The surface our binder covers on this target has an oily centre of isoleucines, leucines and a proline, with arginines and acids close by. The target is the anti-proliferative protein domain-containing protein from Caenorhabditis, and the sequence shown may be one domain of it. The binder is a nanobody, a single antibody domain that reaches its target mainly through three loops, CDR1 to CDR3. Everything here, structures and outcomes alike, was computed from models of the two proteins together, not measured.

Target sequence: MFLEVQETVRFLASFMYGRIPRSRVKAFCAHLSSLLSEAIDEKQTVERFDLIVFADGKSDEAIVQAARRAYVHLTELQECMNNGLIMEITDGRVRALTPFSAQIVFPKTANPMEFEKLRIH

Starting nanobody: QVQLVESGGGLVQAGGSLRLSCAASGYTSGIESMGWFRQAPGKEREGVAAMHFHVNVALYADSVKGRFTISRDKGKNTVYLQMDSLKPEDTATYYCAADYTDRGGREKRQWGQGTQVTVSS

Modelled complex:
Amino acid sequence: MFLEVQETVRFLASFMYGRIPRSRVKAFCAHLSSLLSEAIDEKQTVERFDLIVFADGKSDEAIVQAARRAYVHLTELQECMNNGLIMEITDGRVRALTPFSAQIVFPKTANPMEFEKLRIH
Amino acid sequence: QVQLVESGGGLVQAGGSLRLSCAASGYTSGIESMGWFRQAPGKEREGVAAMHFHVNVALYADSVKGRFTISRDKGKNTVYLQMDSLKPEDTATYYCAADYTDRGGREKRQWGQGTQVTVSS
Repeated sequence: MFLEVQETVRFLASFMYGRIPRSRVKAFCAHLSSLLSEAIDEKQTVERFDLIVFADGKSDEAIVQAARRAYVHLTELQECMNNGLIMEITDGRVRALTPFSAQIVFPKTANPMEFEKLRIH
Repeated sequence: QVQLVESGGGLVQAGGSLRLSCAASGYTSGIESMGWFRQAPGKEREGVAAMHFHVNVALYADSVKGRFTISRDKGKNTVYLQMDSLKPEDTATYYCAADYTDRGGREKRQWGQGTQVTVSS
């Protein structure tokens, strides 16, 4: 699931640019990629890995640790993620789940920012 | 395949509370999430809250966060929406929705019949 992890991280980073300095966003991405790869490998036979991102008062440890290692304040990160979301990571597909929609993040769409236009449907 | 039965709507004064319920029956093994949408006259249908069954995590619209709580009965495909601190702006028809994968692997959404919630000032 290497490509799926990279696309998950890239999608989450898209909420951070413009709010968090680019050098810290890059560091967050590197740490998160490593932590997710480790978490998925530990499960060994993962068909599906769900990454909780500030949803229902919860976040996966990988998110928290990546932020800490990158010197990104958790409060600032949470504000970037607004309503929170769940990233569904499977072999060959990544989806972003929101209260309003499920959007395919991978395989790539023509425009990742169109996710917001589909959130209400 | 999936049938949804909603109840609990009604008329309430501002600041009051209501509790909606939605029970799923039929082909329930493919249900991945259940949630609530609402639609006021002349407005687009908007998502309110969703419970994601795989991780048992709720997601909420900003407009209801902190006031509404979605919950699920243990071992059942029934969800509840507790609506507290109701405002006239919450007046709408509330629709239960279930997202599921059918036996052919197709992703679908089933809608309930809708229940009216009216909040008077």

Residues are numbered sequentially along each chain, not by an antibody scheme.

In the starting model, CDR2 did most of the oily work. Binder Leu59 lay across target Ala55, Leu85, Ile86, Thr98 and Pro99, and binder Val57 sat beside target Ile52, Ala55 and Ile86. Binder His54 hydrogen-bonded to target Asp50. In CDR1, binder Glu32 formed a salt bridge with target Arg95, though target Glu88, another acid, was near. In CDR3, binder Glu107 bridged to target Arg93 and Arg95. This was our first incumbent.

## Design 1: alanine 58 to tryptophan

It would seem that alanine 58 to tryptophan left predicted affinity for the target far lower, so the incumbent stayed. Ala58 is in CDR2, where its backbone hydrogen-bonded to target Asp56. With tryptophan there, the model found no dependable way to dock the binder. A likely reason is size: tryptophan is far bulkier than alanine, and this spot may have no room for it.

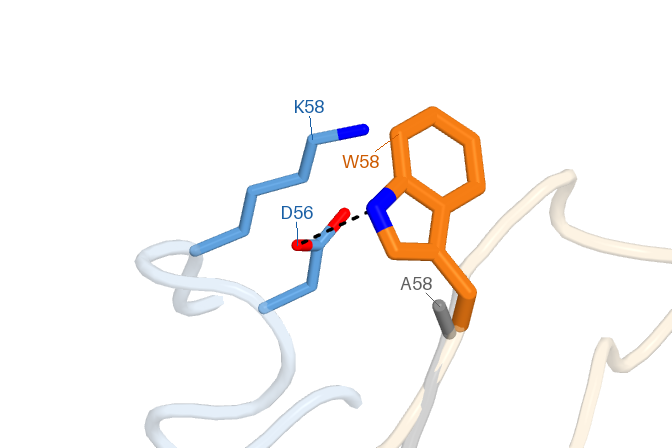
Close-up of alanine 58 to tryptophan, with the old side chain in gray, the new one in orange, and target Asp56 and Lys58 in blue. Only one of the repeated predictions is pictured each time, with dashes for its possible hydrogen bonds; a bond that most other predictions lack is treated as absent in the text.

## Design 2: asparagine 56 to threonine, valine 57 to isoleucine, glutamate 107 to serine

Entry for the variant carrying all three substitutions. Verdict: a severely impaired binder, by prediction, and the incumbent stayed. Before the change, binder Asn56 only grazed target Asp56 and Lys58, Val57 filled its oily spot, and Glu107 held its two target arginines. Afterwards no trustworthy pose emerged. Serine has no charge to offer those arginines, which may have hurt, but the three changes came together and the blame can't be divided.

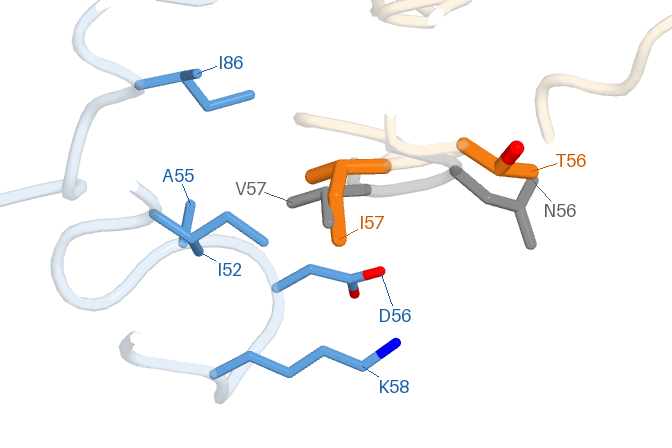
Close-up of valine 57 to isoleucine and asparagine 56 to threonine, with target Ile52, Ala55, Asp56, Lys58 and Ile86 drawn.

## Design 3: glutamate 32 to tyrosine

Glutamate 32 to tyrosine, when placed in the incumbent, unfavorably shifted predicted binding to the target, and it was not kept. The glutamate's salt bridge with target Arg95 gave way to a hydrogen bond and contact between the tyrosine and that same arginine. Elsewhere, binder His54 lost its hydrogen bond to target Asp50. Perhaps a bulky, neutral ring was a poor stand-in for a slimmer, charged side chain.

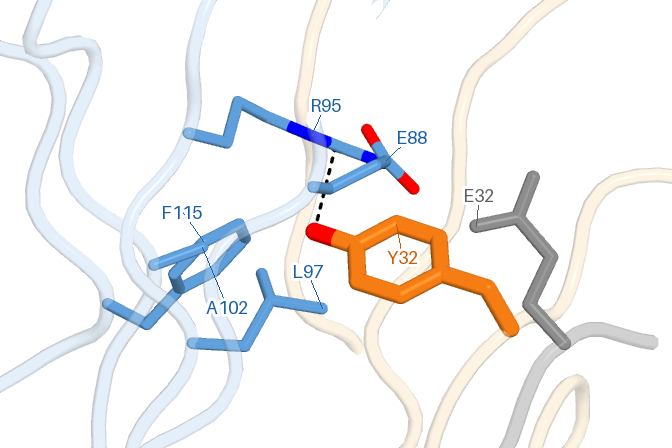
Close-up of glutamate 32 to tyrosine, with target Glu88, Arg95, Leu97, Ala102 and Phe115 drawn.

## Design 4: arginine 109 to isoleucine

It would seem that arginine 109 to isoleucine left predicted affinity for the target about where it was, so the incumbent stayed. Arg109, in CDR3, had been at the fringe of target Phe100. The isoleucine settled against target Glu114, Phe115 and Leu118, and the whole binder shifted in the model. Binder Glu32 now bridged to target Arg48, Ser33 met target Leu97, and His52 hydrogen-bonded to target Glu88. Those are gains on paper, and the contacts don't explain why they brought no clear benefit.

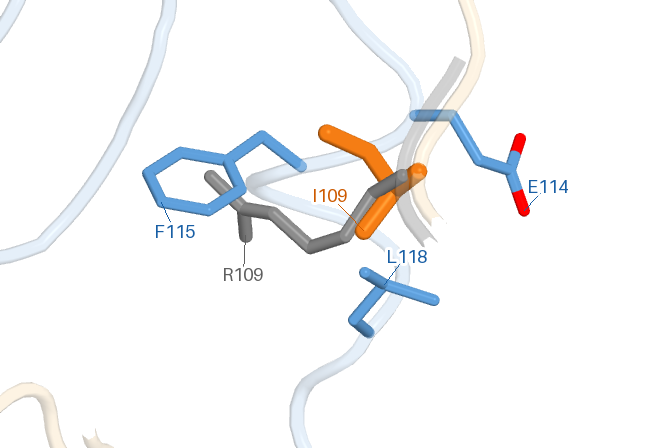
Close-up of arginine 109 to isoleucine, the old binder laid onto the new pose, with target Glu114, Phe115 and Leu118 drawn.

## Design 5: valine 57 to arginine

Entry for the valine 57 to arginine variant. Verdict: a severely impaired binder, as modelled, and it was set aside. The valine had rested among target Ile52, Ala55 and Ile86. Its replacement gave no reliable pose at all. The plausible reason is polarity: a long, charged side chain is costly to bury among oily neighbours.

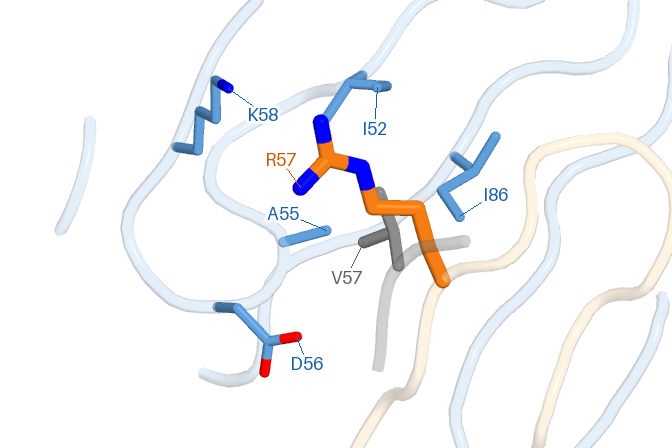
Close-up of valine 57 to arginine, with target Ile52, Ala55, Asp56, Lys58 and Ile86 drawn.

## Design 6: alanine 58 to glycine

Alanine 58 to glycine, when placed in the incumbent, favorably shifted predicted binding to the target, and this design became the new incumbent. The backbone hydrogen bond to target Asp56 survived, as it could, since it never depended on the side chain. Around it, the backbone of binder Asn56 gained a hydrogen bond to target Lys58, Lys65 met target Asn83, and Glu107 gained a salt bridge with target Arg119. Binder His52 let go of target Ile86. Alongside the tryptophan result, this suggests that position 58 favors very small residues.

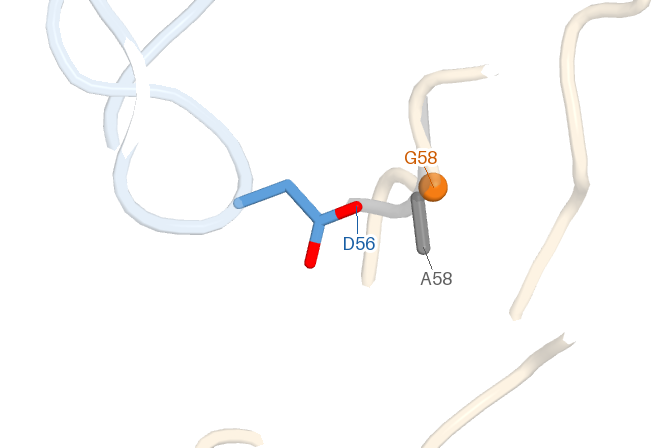
Close-up of alanine 58 to glycine, with target Asp56 drawn.

## Design 7: aspartate 99 to tryptophan

It would seem that aspartate 99 to tryptophan left predicted affinity for the target far lower, and the glycine 58 design remained the incumbent. Asp99, in CDR3, had touched target Phe100 and Arg119. The tryptophan merely skimmed target Ala102, and the binder moved. Its Glu32 swapped target Arg119 for Arg95, and His52 gained target Ile86 and Leu97, but Phe37 lost target Phe100 and Ala50 lost target Pro99. The likely trouble is that a large ring replaced a small acid and could not be accommodated without that shift.

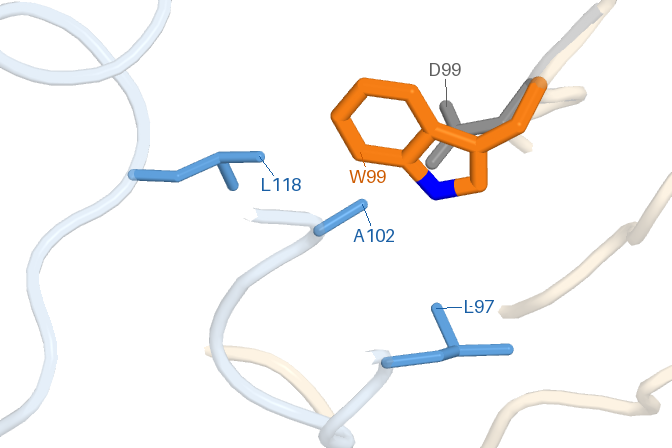
Close-up of aspartate 99 to tryptophan, the old binder laid onto the new pose, with target Leu97, Ala102 and Leu118 drawn.

## Design 8: methionine 34 to tyrosine

Entry for the methionine 34 to tyrosine variant. Verdict: a severely impaired binder, by prediction, and the incumbent held. Met34, in CDR1, had only brushed target Phe100, yet with tyrosine the model lost any convincing pose. So slight a contact doesn't explain so large a loss.

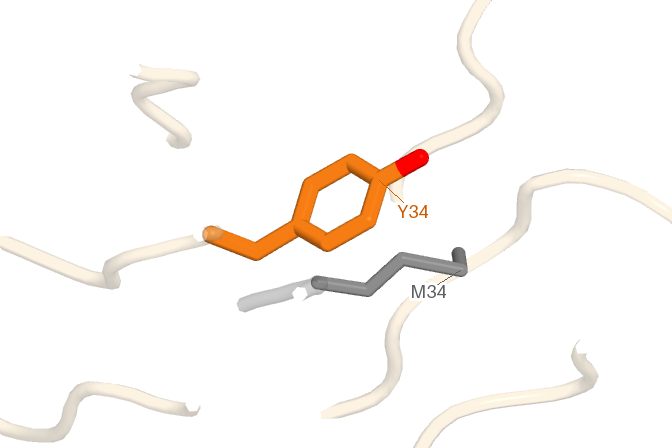
Close-up of methionine 34 to tyrosine, where no target residue is close enough to be drawn.

## Design 9: glutamate 32 to asparagine, histidine 54 to arginine, valine 55 to threonine

These three substitutions, when placed together in the incumbent, favorably shifted predicted binding to the target, and the design carrying them took over as incumbent. Glu32 gave up its salt bridge with target Arg119, and Asn32 sat lightly near target Arg48, Glu88 and Arg95. Arg54 replaced a hydrogen bond to target Asp50 with a salt bridge, despite lying close to target Arg48. Thr55 touched target Asp50 as well as Ile52. The pose shifted too: binder His52 gained target Asp50, Ile86 and a hydrogen bond to Glu88, while Ala50 lost target Pro99 and Phe100, and the Asn56 backbone lost its bond to target Lys58. Opposite charges at Arg54 and Asp50 probably helped, but no single change can claim the gain.

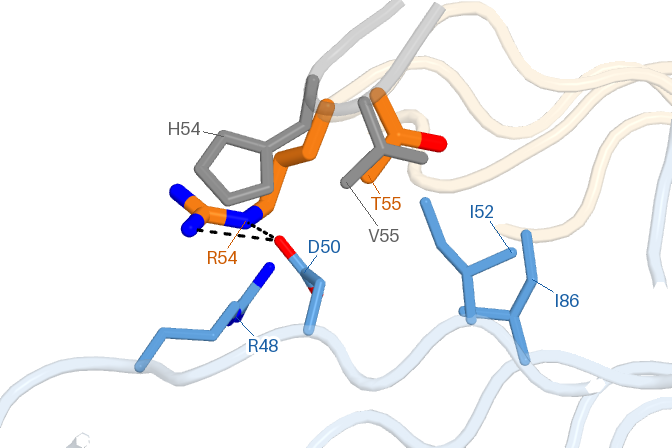
Close-up of histidine 54 to arginine and valine 55 to threonine, with target Arg48, Asp50, Ile52 and Ile86 drawn.

## Design 10: arginine 54 to lysine, leucine 59 to lysine, glutamate 107 to arginine

It would seem that this trio left predicted affinity for the target far lower, so the incumbent stayed. Before it, Arg54 paired with target Asp50, Leu59 covered a broad oily patch, and Glu107 bridged to target Arg93 and Arg95. Afterwards the model had no pose it could stand behind. Arginine 107 would set like charge against those target arginines, and lysine 59 would bring charge to an oily patch. Either could have done the damage.

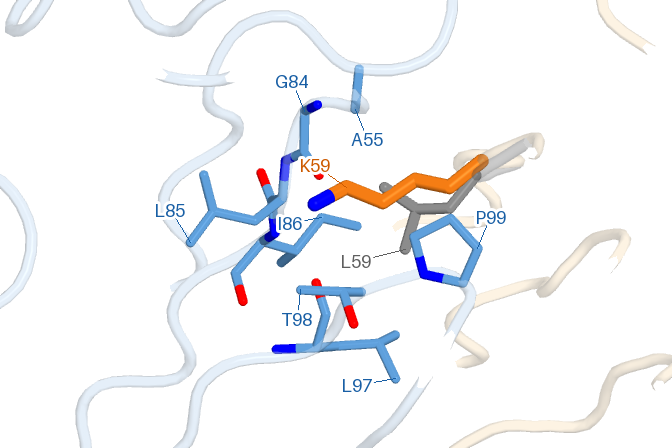
Close-up of leucine 59 to lysine, the variant laid onto the earlier design's pose, with target Ala55, Gly84, Leu85, Ile86, Leu97, Thr98 and Pro99 drawn.

## Design 11: arginine 109 to isoleucine, in the newer incumbent

Entry for the arginine 109 to isoleucine variant, now in a changed background. Verdict: an improved binder, by prediction, and the new incumbent. The arginine had hardly reached target Ala102, whereas the isoleucine lay against target Phe115 and Leu118. Binder Asn32 gained contact with target Arg95, Leu59 with target Gly84, and Asp99 formed a salt bridge with target Arg95. The Gly58 backbone lost its hydrogen bond to target Asp56. An oily side chain plausibly suits Phe115 and Leu118, but the same substitution had been neutral earlier, so its value seems to depend on the rest of the binder.

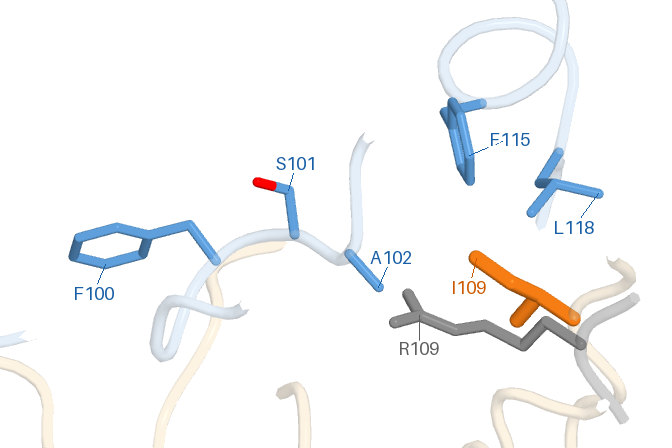
Close-up of arginine 109 to isoleucine, with target Phe100, Ser101, Ala102, Phe115 and Leu118 drawn.

## Design 12: leucine 59 to aspartate

Leucine 59 to aspartate, when placed in the incumbent, shifted predicted binding to the target strongly in the unfavorable direction, and it was dropped. Leu59 had been touching target Ala55, Gly84, Leu85, Ile86, Leu97, Thr98 and Pro99. With aspartate, no credible pose remained. This was a lone change, so the loss belongs to it, and the likely reason is a charge placed where the target is mostly oily.

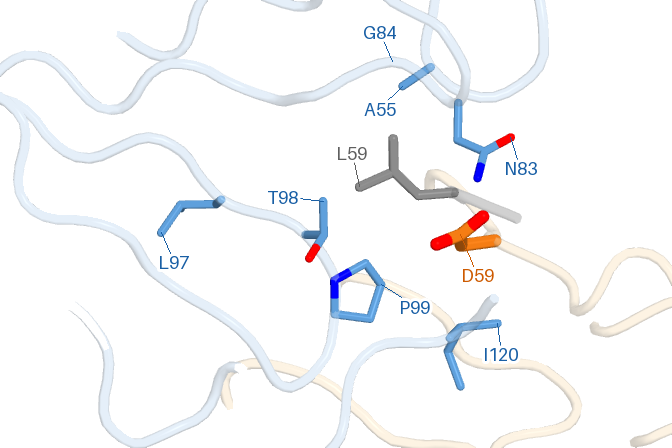
Close-up of leucine 59 to aspartate, with target Ala55, Asn83, Gly84, Leu97, Thr98, Pro99 and Ile120 drawn.

## Design 13: serine 33 to proline, threonine 55 to isoleucine, leucine 59 to glutamine

It would seem that these three together left predicted affinity for the target far lower, and the incumbent stayed. Pro33 lost Ser33's contact with target Leu97. Ile55 kept target Asp50 and Ile52 and added Ile86. Gln59 held on to target Pro99 alone. Binder Arg54 gained a salt bridge with target Glu88 but lost contact with Asp50, Asn32 lost target Arg95, and Asp62 lost its hydrogen bond to target Asn83. Polar glutamine probably suited the oily patch poorly, though the shares of blame stay unknown.

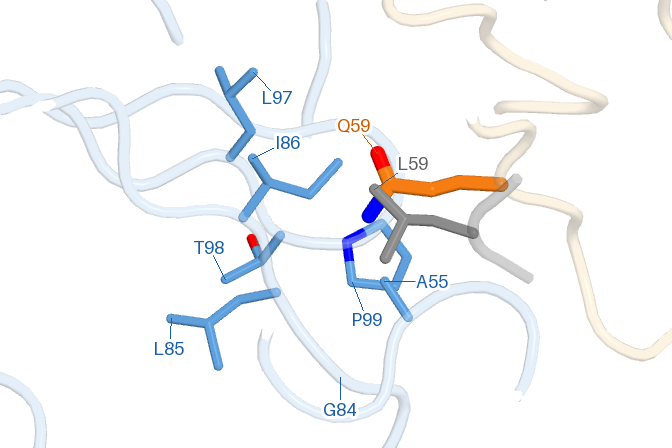
Close-up of leucine 59 to glutamine, with target Ala55, Gly84, Leu85, Ile86, Leu97, Thr98 and Pro99 drawn.

## Design 14: threonine 55 to aspartate

Entry for the threonine 55 to aspartate variant. Verdict: an impaired binder, by prediction, and it was not carried forward. Thr55 had touched target Asp50 and Ile52. Asp55 stayed by Asp50 but lost Ile52. Binder His52 and Arg54 also lost contact with Asp50, and Val57 with Ile52. New contacts from Ile109 to target Arg119 and from Trp111 to target Ile120 did not make up for it. Two negative charges side by side, Asp55 and target Asp50, probably repelled each other.

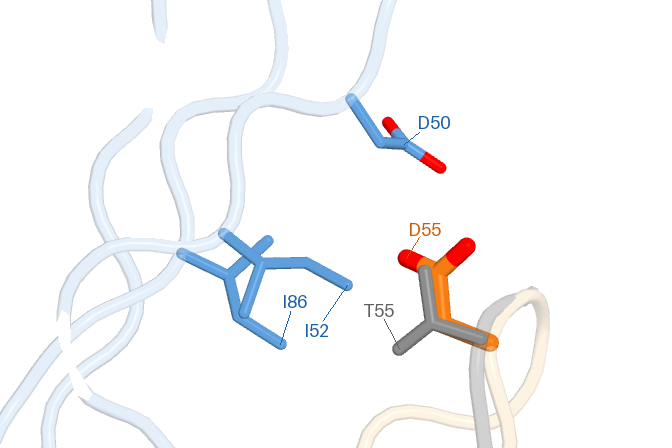
Close-up of threonine 55 to aspartate, with target Asp50, Ile52 and Ile86 drawn.

## Design 15: isoleucine 109 to phenylalanine

Isoleucine 109 to phenylalanine, when placed in the incumbent, left predicted binding to the target about where it was, so the incumbent kept its place. The phenylalanine traded target Phe115 and Leu118 for Arg119, and binder Asn32 lost target Arg95. Both side chains are oily, which may be why one could stand in for the other.

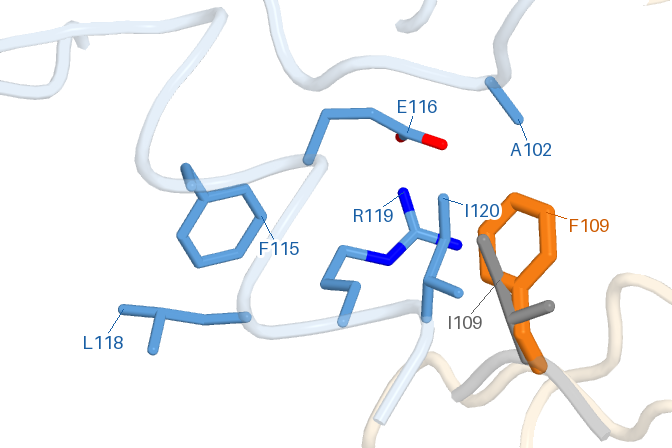
Close-up of isoleucine 109 to phenylalanine, with target Ala102, Phe115, Glu116, Leu118, Arg119 and Ile120 drawn.

## Where the binder ended up

The best design overall was the one from Design 11, carrying Asn32, Arg54, Thr55, Gly58 and Ile109. It was predicted to be far better than the starting nanobody, with a confidently modelled interface.

Final nanobody: QVQLVESGGGLVQAGGSLRLSCAASGYTSGINSMGWFRQAPGKEREGVAAMHFRTNVGLYADSVKGRFTISRDKGKNTVYLQMDSLKPEDTATYYCAADYTDRGGREKIQWGQGTQVTVSS

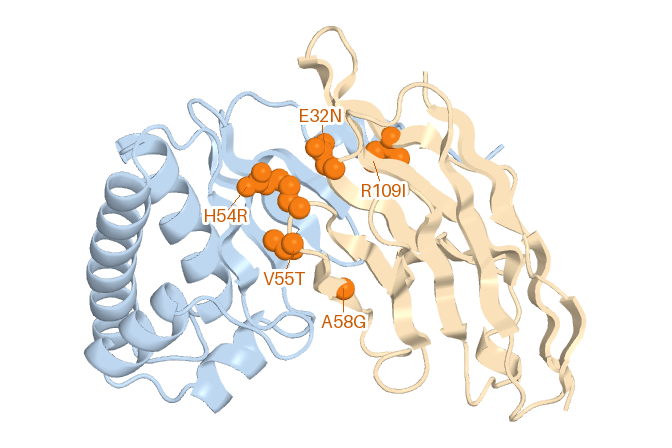
The whole final complex, with the target in pale blue, the binder in pale orange, and the side chains that differ from the start as orange spheres.

## What this target wants from a binder

The predictions favor an oily core in CDR2. Leu59 covers the broadest patch: aspartate alone was ruinous there, and lysine and glutamine each appeared in failed combinations. Val57 sits beside it and did not tolerate arginine; isoleucine was tried only in a failed trio, so it remains unjudged. At position 58 the predictions favor glycine over alanine, and tryptophan is one to avoid.

Around that core, charge matters. Near target Asp50, an arginine at 54 looks suitable, though its benefit was never isolated, and an acid at 55 is best avoided. Glu107 faces target Arg93 and Arg95, so an acid makes sense there, but its replacements were tested only in company. At position 32, tyrosine did worse than glutamate, while asparagine came in with a winning group.

In CDR3, position 109 favors an oily side chain, isoleucine or phenylalanine, at least in the later background. Asp99 is better not exchanged for tryptophan, nor Met34 in CDR1 for tyrosine, even though Met34 hardly touches the target.